# Side-chain changes in a nanobody directed at RecO

The site on the DNA repair protein RecO from Oceanospirillales poses a mixed chemical problem: hydrophobic helical side chains lie near a strand bearing histidine and arginines, so a binder must cover nonpolar surface while accommodating charged and polar groups. All structures and binding effects described here were computed, not measured.

Target sequence: MQNSSNLTYYVLHRRPYRESSQIVDLFCEKQGRFSALHRVNKKNPALQPFTPYQMQFSGRGDLKYCQHVEINYPSIYSTSSSAVNGGSVKGQFLKGRNLYCGFYLNELIIRLTWKDEPQAELYQVYQQTLLGLLQLENDMQSEPLLRRFEFHLLAVMGYQYNWQQDSDCRDIQANQFYSFDPFSGFNLITVHTHGVPQAQRFPGHALLAIAAEDWQHELSWPVAKHIARLALNPLLGDKPLASRELFKKL

Starting nanobody: QVQLQESGGGLVQAGGSLRLSCTASGRTFSPPLMGWFRQAPGKDREFVAAILENDDSTDNAGSVKGRFTISRDNAKNTVYLQMNSLKPEDTAVYYCAAFGFDSNNPYIYLLYWGQGTQVTVSS

In silico complex, binder last:
């Protein structure tokens, strides 16, 4: 059986370590999220985020050194019908709003996932999201990609929401309104419901549109964004996301 | 702890040019993203330009596209904003920003700001 020596690594985060090294936080399908040491010199430039690397690791300590580091684009980078310039995104970088979206994805992974726990589905969604951001012709189309990533991340963390049923296992009705609780999901709003702000009363037709990935529905974007925020904020704690603060107006 | 020092602001006639510099110092060697924001009197701070490390990826606000060019010198930990064809509406305090790392918390990106440098464009 041929060994899978072509594992791909993305850099989520890096920070200086001593005079000529960096601690890099890597994300890999089979190894999950882990840290390594990278020596920076003429032969080993600093590692870039959002770039797929192939590498090996060596050393005796808890933190291994990166070895034989190369950029290596998996085949998924070559096969897209909607890619700019004829179907390949190899060598392209995230720009504009989409660059900030990339840092947002990385910050969420760093803050919300466990080290050394393989998260193959999240890794695949991360990679697909990065490719989607590279392929966008209109920066404003990043919102559905972010929402898809956010809800997959929440599911990885054990917060799978049913967009077609409420917390009593009744079908969501298009003409009813629902509140959202991060732990119980969607709750039907009745005349006995109190303490739910008007902005957090979500129409059932918007929830059903989000479930169907109908991003042409007029409320799907703002409702999905609001629900994602309600679900993520308790998990992030007191420290706001730096990437979100930078990108509020974008 | 990253500290950002801007320089190069001043008074210039409309149609003129200035080059702003921002040097990063402290424990962060190379922030992955650096950029410029500006704030005119009575207005909110707005994005101007940003550059990813190794300078292949840049972004400019639409109002300055074609007139302003951001660049980076990694050896000096310095980002430059070349401002050409300046207009009176470019008058603002220009702030350098860096998106970097908390040395005490490996989970956290931080957004650092400089103190700003005044650019005044007279008509």
């Amino acid at each position: 059986m041929q060994n899978s020596s072509n594992l791909t690594y993305y850099v989520l985060h890096r920070r200086p370590y001593r005079e000529s090294s960096q601690i890099v936080d890597l994300f890999c399908e089979k190894q999950g999220r882990f840290s390594a040491l990278h020596r920076v010199n003429k032969k080993n430039p600093a590692l870039q985020p959002f770039t797929p690397y192939q590498m090996q690791f060596s050393g005796r300590g808890d933190l291994k050194y990166c070895q034989h580091v190369e950029i290596n684009y998996p085949s998924i980078y070559s096969t897209s019908s909607s890619a700019v310039n004829g179907g390949s995104v190899k060598g392209q970088f995230l720009k504009g709003r989409n660059l900030y979206c990339g840092f947002y994805l990385n910050e969420l992974i760093i803050r919300l996932t466990w080290k050394d726990e393989p998260q193959a589905e999240l890794y695949q969604v991360y990679q697909q999201t990065l490719l989607g951001l590279l392929q966008l012709e209109n920066d404003m189309q990043s919102e559905p990609l972010l929402r898809r990533f956010e809800f997959h991340l929440l599911a990885v963390m054990g917060y799978q929401y049913n967009w077609q049923q409420d917390s009593d296992c009744r079908d969501i009705q298009a003409n009813q309104f629902y509140s959202f609780d991060p732990f119980s999901g969607f709750n039907l709003i009745t005349v006995h419901t109190h303490g739910v702000p008007q902005a957090q009363r979500f129409p059932g037709h918007a929830l059903l549109a989000i479930a169907a990935e109908d991003w042409q529905h007029e409320l799907s974007w703002p409702v999905a964004k609001h629900i994602a925020r309600l679900a993520l904020n308790p998990l992030l704690g007191d420290k706001p996301l730096a990437s979100r603060e930078l990108f509020k107006k974008l | 702890q990253v500290q950002l020092q801007e320089s190069g602001g001043g008074l210039v006639q409309a149609g003129g040019s200035l080059r702003l510099s921002c040097t990063a110092s402290g424990r962060t060697f190379s922030p992955p993203l650096m950029g410029w924001f500006r704030q005119a009197p009575g207005k909110d701070r707005e994005f101007v330009a940003a550059i990813l490390e190794n300078d292949d990826s840049t972004d400019n606000a639409g109002s300055v596209k074609g007139r302003f060019t951001i660049s980076r010198d990694n050896a000096k930990n310095t980002v430059y904003l070349q401002m050409n064809s300046l207009k009176p509406e470019d008058t603002a305090v220009y702030y350098c920003a860096a998106f970097g790392f908390d040395s005490n918390n490996p989970y956290i990106y931080l957004l650092y700001w400089g103190q700003g440098t005044q650019v005044t464009v007279s008509s």

Numbering is sequential along each chain, not by an antibody scheme. Changes always refer to the binder. Each candidate was made from, and compared with, the reference: the best design up to that point.

## 1. F29→M and F99→S

Binder F29 (CDR1) had no persistent contact, while F99 (CDR3) lay against target F103, A242, S243 and L246. Predicted affinity was compromised, and no reliable pose emerged. Losing the F99 ring plausibly emptied a hydrophobic contact, although neither change was isolated.

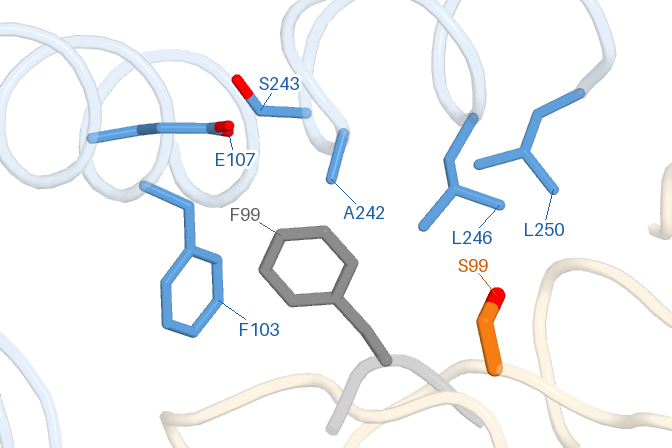
F99→S near target F103, A242, S243 and L246, with the old side chain gray, the new orange and target residues blue. These views use one predicted model apiece and draw its polar contacts as dashes; only those that persist from model to model count as bonds in the text.

## 2. F101→L and P106→Y

In CDR3, F101 rested against target H13 and R14, and P106 grazed H13, R15, D25 and I110. Judged against the reference, the modelled hold was looser. The pose was uncertain, leaving the two effects unresolved.

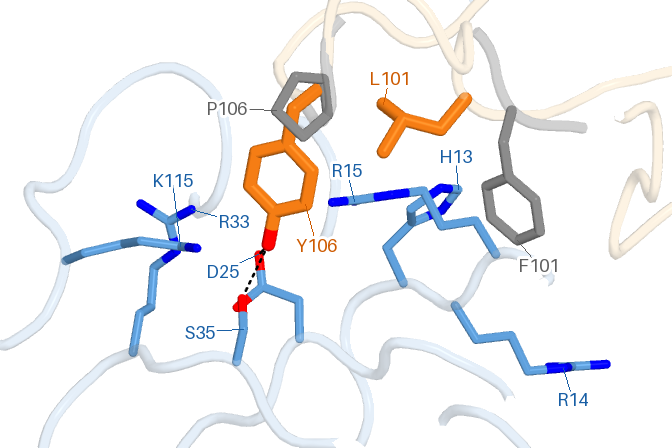
F101→L and P106→Y near target H13, R14, R15 and D25.

## 3. E53→L and F99→Y

Binder E53 (CDR2) formed a salt bridge with target R14, and F99 contacted the helical patch around F103. The pair was a predicted setback, with no dependable pose. Removing the charge or placing a hydroxyl among nonpolar groups could each have been responsible.

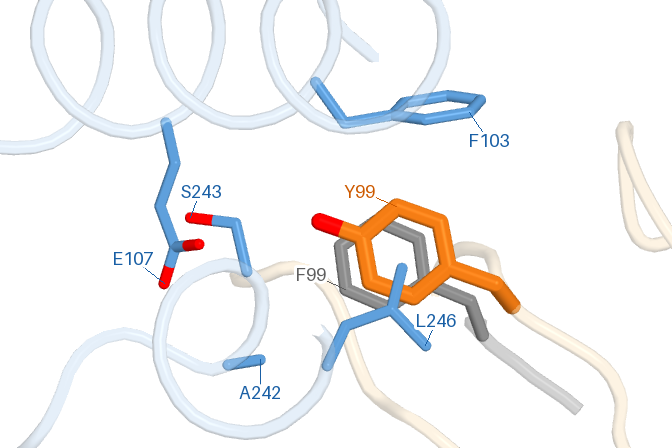
F99→Y near target F103, A242, S243 and L246.

## 4. P32→Y

Binder P32 (CDR1) touched target F103. With tyrosine there, predicted binding rose sharply, and the candidate became the reference. Y32 kept that contact, reached target R14 and P49, and hydrogen-bonded to the R14 backbone. Its ring probably bridged helix and strand as proline could not. Elsewhere, binder F101 traded target R14 for P16, Y107 left I110, and Y109 gained a hydrogen bond to N106.

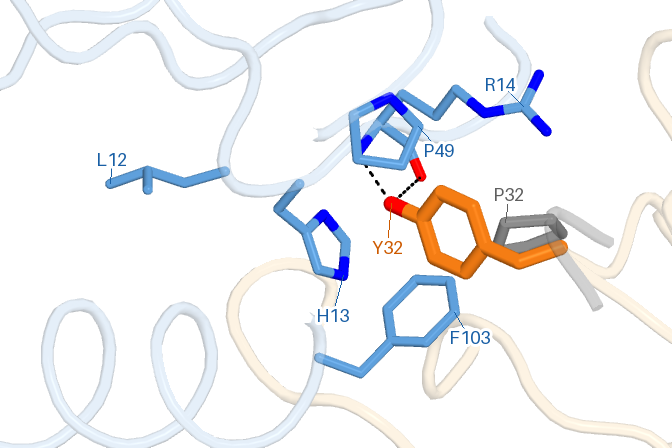
P32→Y near target R14, P49 and F103.

## 5. L33→I and D59→S

Binder L33 (CDR1) lay against target Y100, and D59 (CDR2) against G96. This variant was predicted to be a much weaker binder and could not be placed with confidence. Both changes affected contacts with the same stretch of target, and this candidate could not distinguish them.

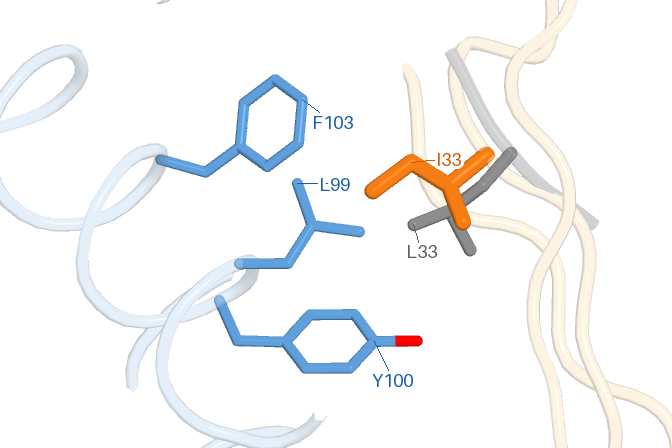
L33→I near target L99, Y100 and F103.

## 6. D59→Q

Binder D59, beside target G96, was changed alone. Carrying glutamine, the binder formed a far weaker modelled interaction than the reference, without a credible pose. The longer, neutral side chain may have lacked the fit or charge of aspartate.

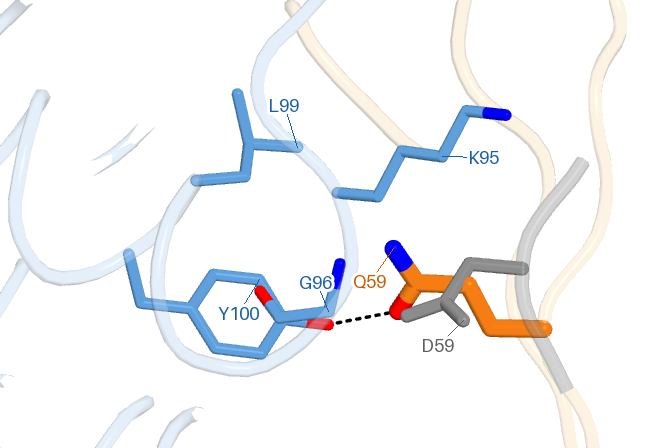
D59→Q near target K95, G96 and Y100.

## 7. D59→S

The same aspartate next to target G96 was shortened to serine. Predicted affinity was severely compromised, and the pose was again unresolved. This change was thus sufficient for a large loss without L33→I. Since both longer and shorter neutral residues fared badly, the carboxylate itself probably mattered.

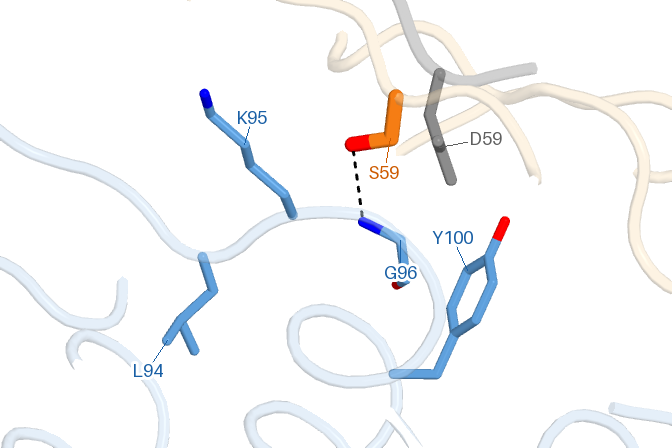
D59→S near target K95, G96 and Y100.

## 8. Y109→F

Binder Y109 (CDR3) contacted target H13, F103, N106, E107 and I110, and hydrogen-bonded to N106 and the L12 backbone. The computed hold was looser than that of the reference. Phenylalanine preserved the packing but lost the hydrogen bonds, suggesting that the hydroxyl helped anchor the loop.

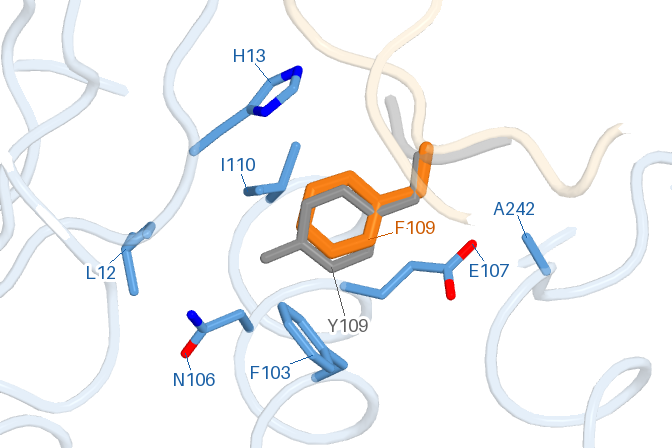
Y109→F near target L12, H13, F103, N106 and I110.

## 9. D55→Q

Binder D55 (CDR2) only brushed target F93. The change was a predicted setback. Q55 found no lasting partner. Binder Y107 regained target I110, but F37 lost L246, and the P106 backbone and Y109 lost hydrogen bonds to H13 and N106, respectively. The cost may therefore have been indirect.

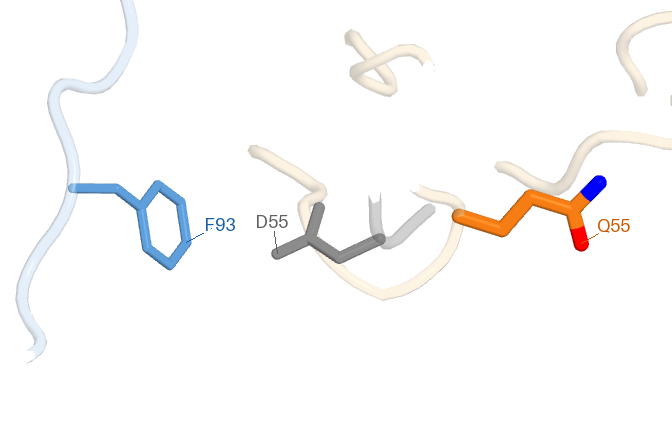
D55→Q near target F93.

## 10. I108→R

Binder I108 (CDR3) touched target K239 and made a backbone hydrogen bond to H13. With arginine, predicted binding went up greatly, and this candidate became the reference. The backbone bond persisted, while the K239 contact and the bond from binder Y109 to target N106 disappeared. These contacts did not explain the gain.

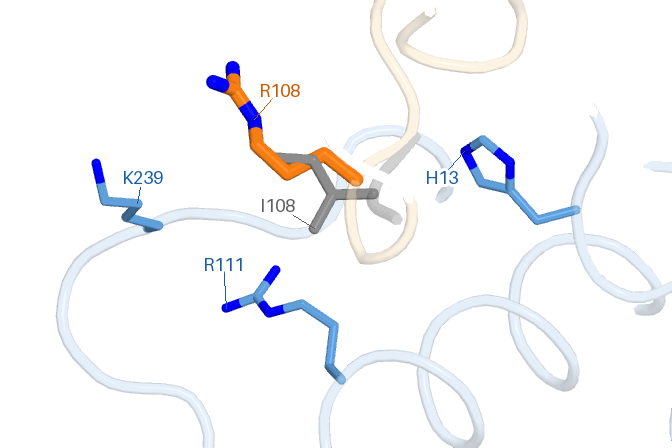
I108→R near target H13, R111 and K239.

## 11. F101→W

Binder F101 lay against target H13 and R14. The tryptophan variant was a weaker binder in the prediction. W101 hydrogen-bonded to H13 and reached R15 and I110, but left R14. Binder L52 gained target F93, while framework F47 lost Y100. The larger ring may have shifted the interface unfavorably.

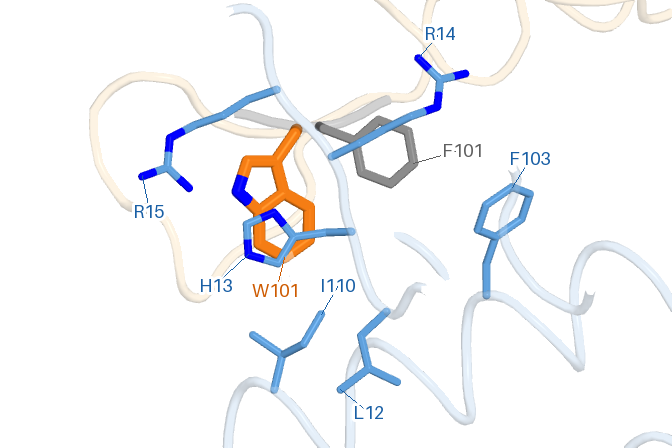
F101→W near target H13, R14, R15 and I110.

## 12. F101→L

The same phenylalanine, against target H13 and R14, was replaced by leucine. The modelled interaction was much weaker than that of the reference. L101 touched H13 and R15, and binder F37 lost target L246. With tryptophan also unfavorable, the position appeared to prefer a flat ring of phenylalanine's size.

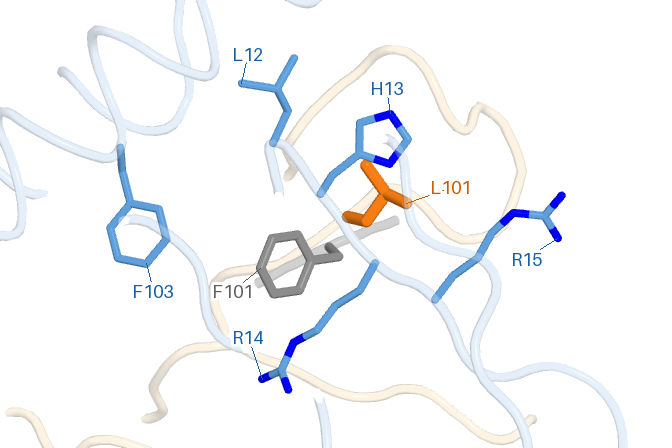
F101→L near target H13, R14 and R15.

## 13. L111→I

Binder L111 (CDR3) contacted target E245 and L246. Computed affinity was compromised. I111 kept L246 but exchanged E245 for A242, so branching nearer the backbone probably fitted this helix less well.

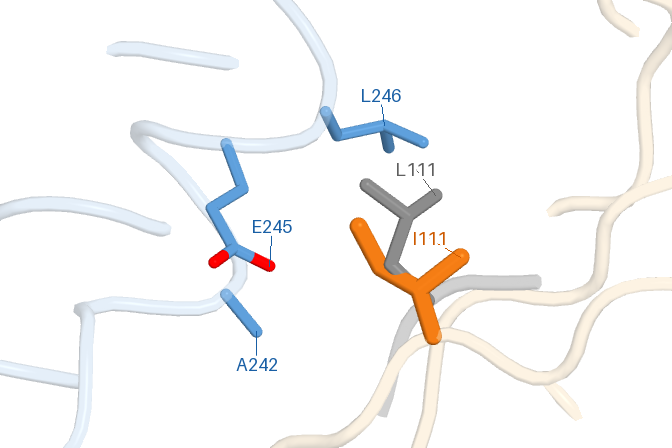
L111→I near target A242, E245 and L246.

## 14. Y107→F

Binder Y107 (CDR3) made only glancing contact with target R33, I110, R111 and K115. Judged against the reference, the predicted hold was far looser, and no trustworthy pose was obtained. The hydroxyl may have suited these largely basic surroundings, though such slight contacts did not explain so large a loss.

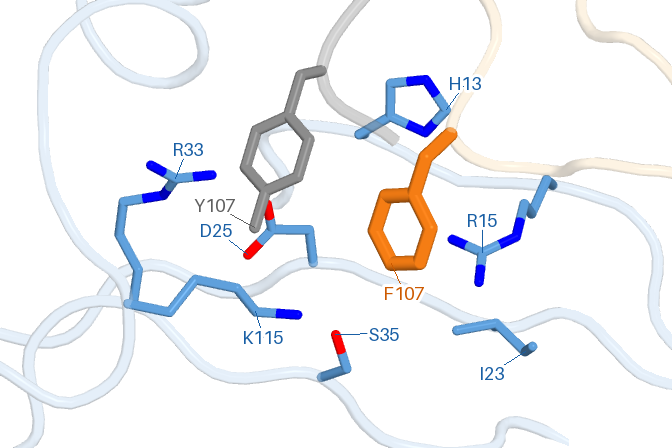
Y107→F, laid onto the earlier design's pose, near target H13, R33 and K115.

## 15. N54→F and P106→G

Binder N54 (CDR2) touched target Q48, and P106 touched R15. Together the changes were a predicted improvement, and both entered the reference. F54 spread across target R14, Q48, P49 and F103, while G106 had no stable contact. Binder L52 gained target F93, S103 gained R15, and Y107 hydrogen-bonded to K115; Y32 lost P49, F47 lost Y100, and Y109 lost H13. Added aromatic packing, greater loop freedom or both could account for the gain.

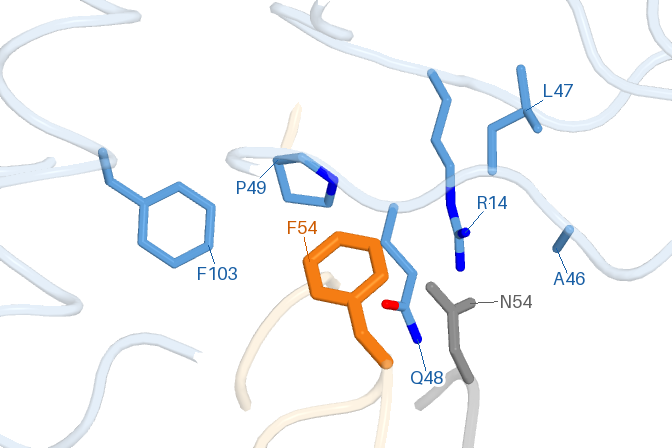
N54→F near target R14, Q48, P49 and F103.

## 16. F101→W

Binder F101 now touched only target H13. With tryptophan in this background, predicted binding went down. W101 added R15 and I110, but binder F54 lost target R14 and P49, and L52 lost L99. The bulkier ring again seemed to gain local contact at the expense of packing elsewhere.

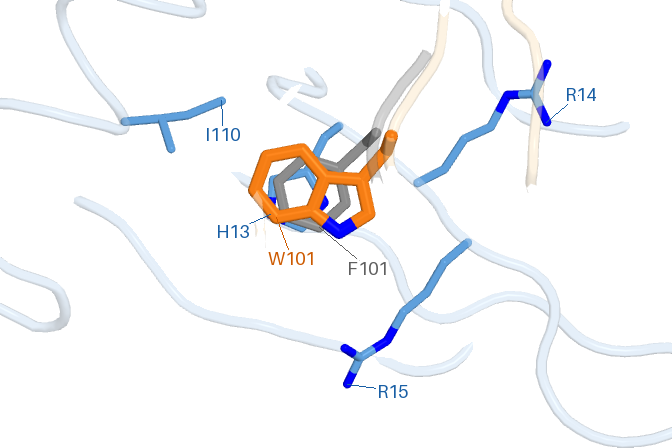
F101→W near target H13, R15 and I110.

## 17. Y32→E and F101→W

Binder Y32 contacted target R14 and F103 and bonded to the R14 backbone, while F101 touched H13. The double variant was predicted to be a weaker binder. E32 kept F103 and replaced the backbone bond with a salt bridge to R14, and W101 again reached R15 and I110. Binder Y109 regained target H13, but F54 lost R14, P49 and F103. Because tryptophan alone was unfavorable, the effect of glutamate remained uncertain.

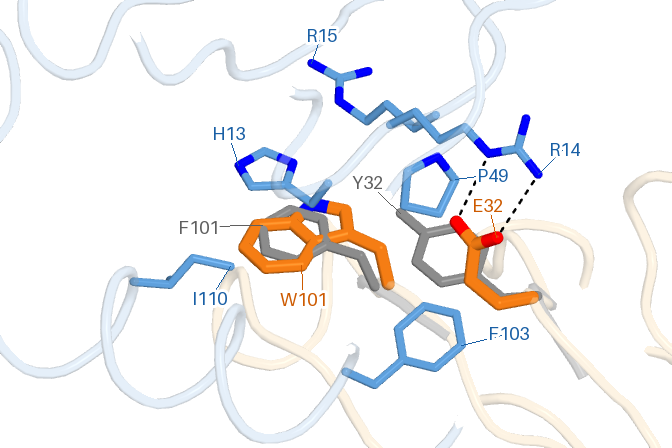
Y32→E and F101→W near target H13, R14, R15 and F103.

## Final design and site preferences

Candidate 15 was the best overall, carrying P32→Y, N54→F, P106→G and I108→R. Its interface was confidently modelled, and its predicted binding far exceeded that of the starting nanobody.

Final sequence: QVQLQESGGGLVQAGGSLRLSCTASGRTFSPYLMGWFRQAPGKDREFVAAILEFDDSTDNAGSVKGRFTISRDNAKNTVYLQMNSLKPEDTAVYYCAAFGFDSNNGYRYLLYWGQGTQVTVSS

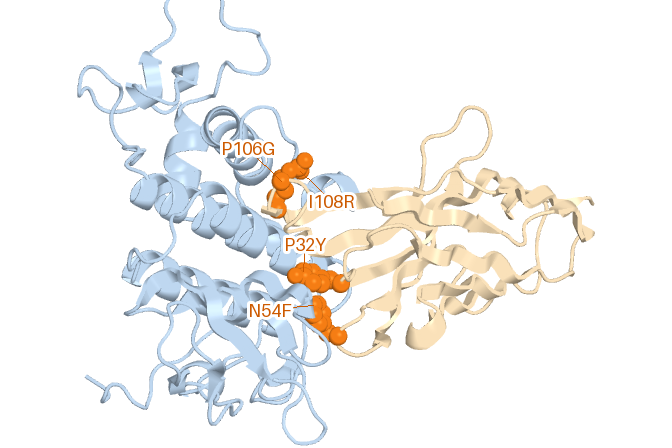
The final complex, with the target pale blue, the binder pale orange and side chains differing from the start as orange spheres.

The predictions favored aromatic coverage of target F103, supplied by binder Y32, F54, F99 and Y109, although the contributions of F54 and F99 were never isolated. Binder L33, F37, L52 and L111 extended the hydrophobic contact over target L99, Y100 and L246.

Polar anchors accompanied this packing. Binder Y32 and Y109 bonded to the target backbone at R14 and L12, Y107 to K115, and D59 to Y100, while E53 paired with R14. Arginine was preferred to isoleucine at binder position 108 despite lying near the like-charged target K239, for reasons that remained unclear.

The predictions argued against removing the hydroxyl of binder Y107 or Y109, neutralizing D55 or D59, replacing F101 with leucine or tryptophan, and exchanging L111 for isoleucine. Even conservative substitutions were unfavorable at this site, and additional local contacts did not ensure stronger predicted binding.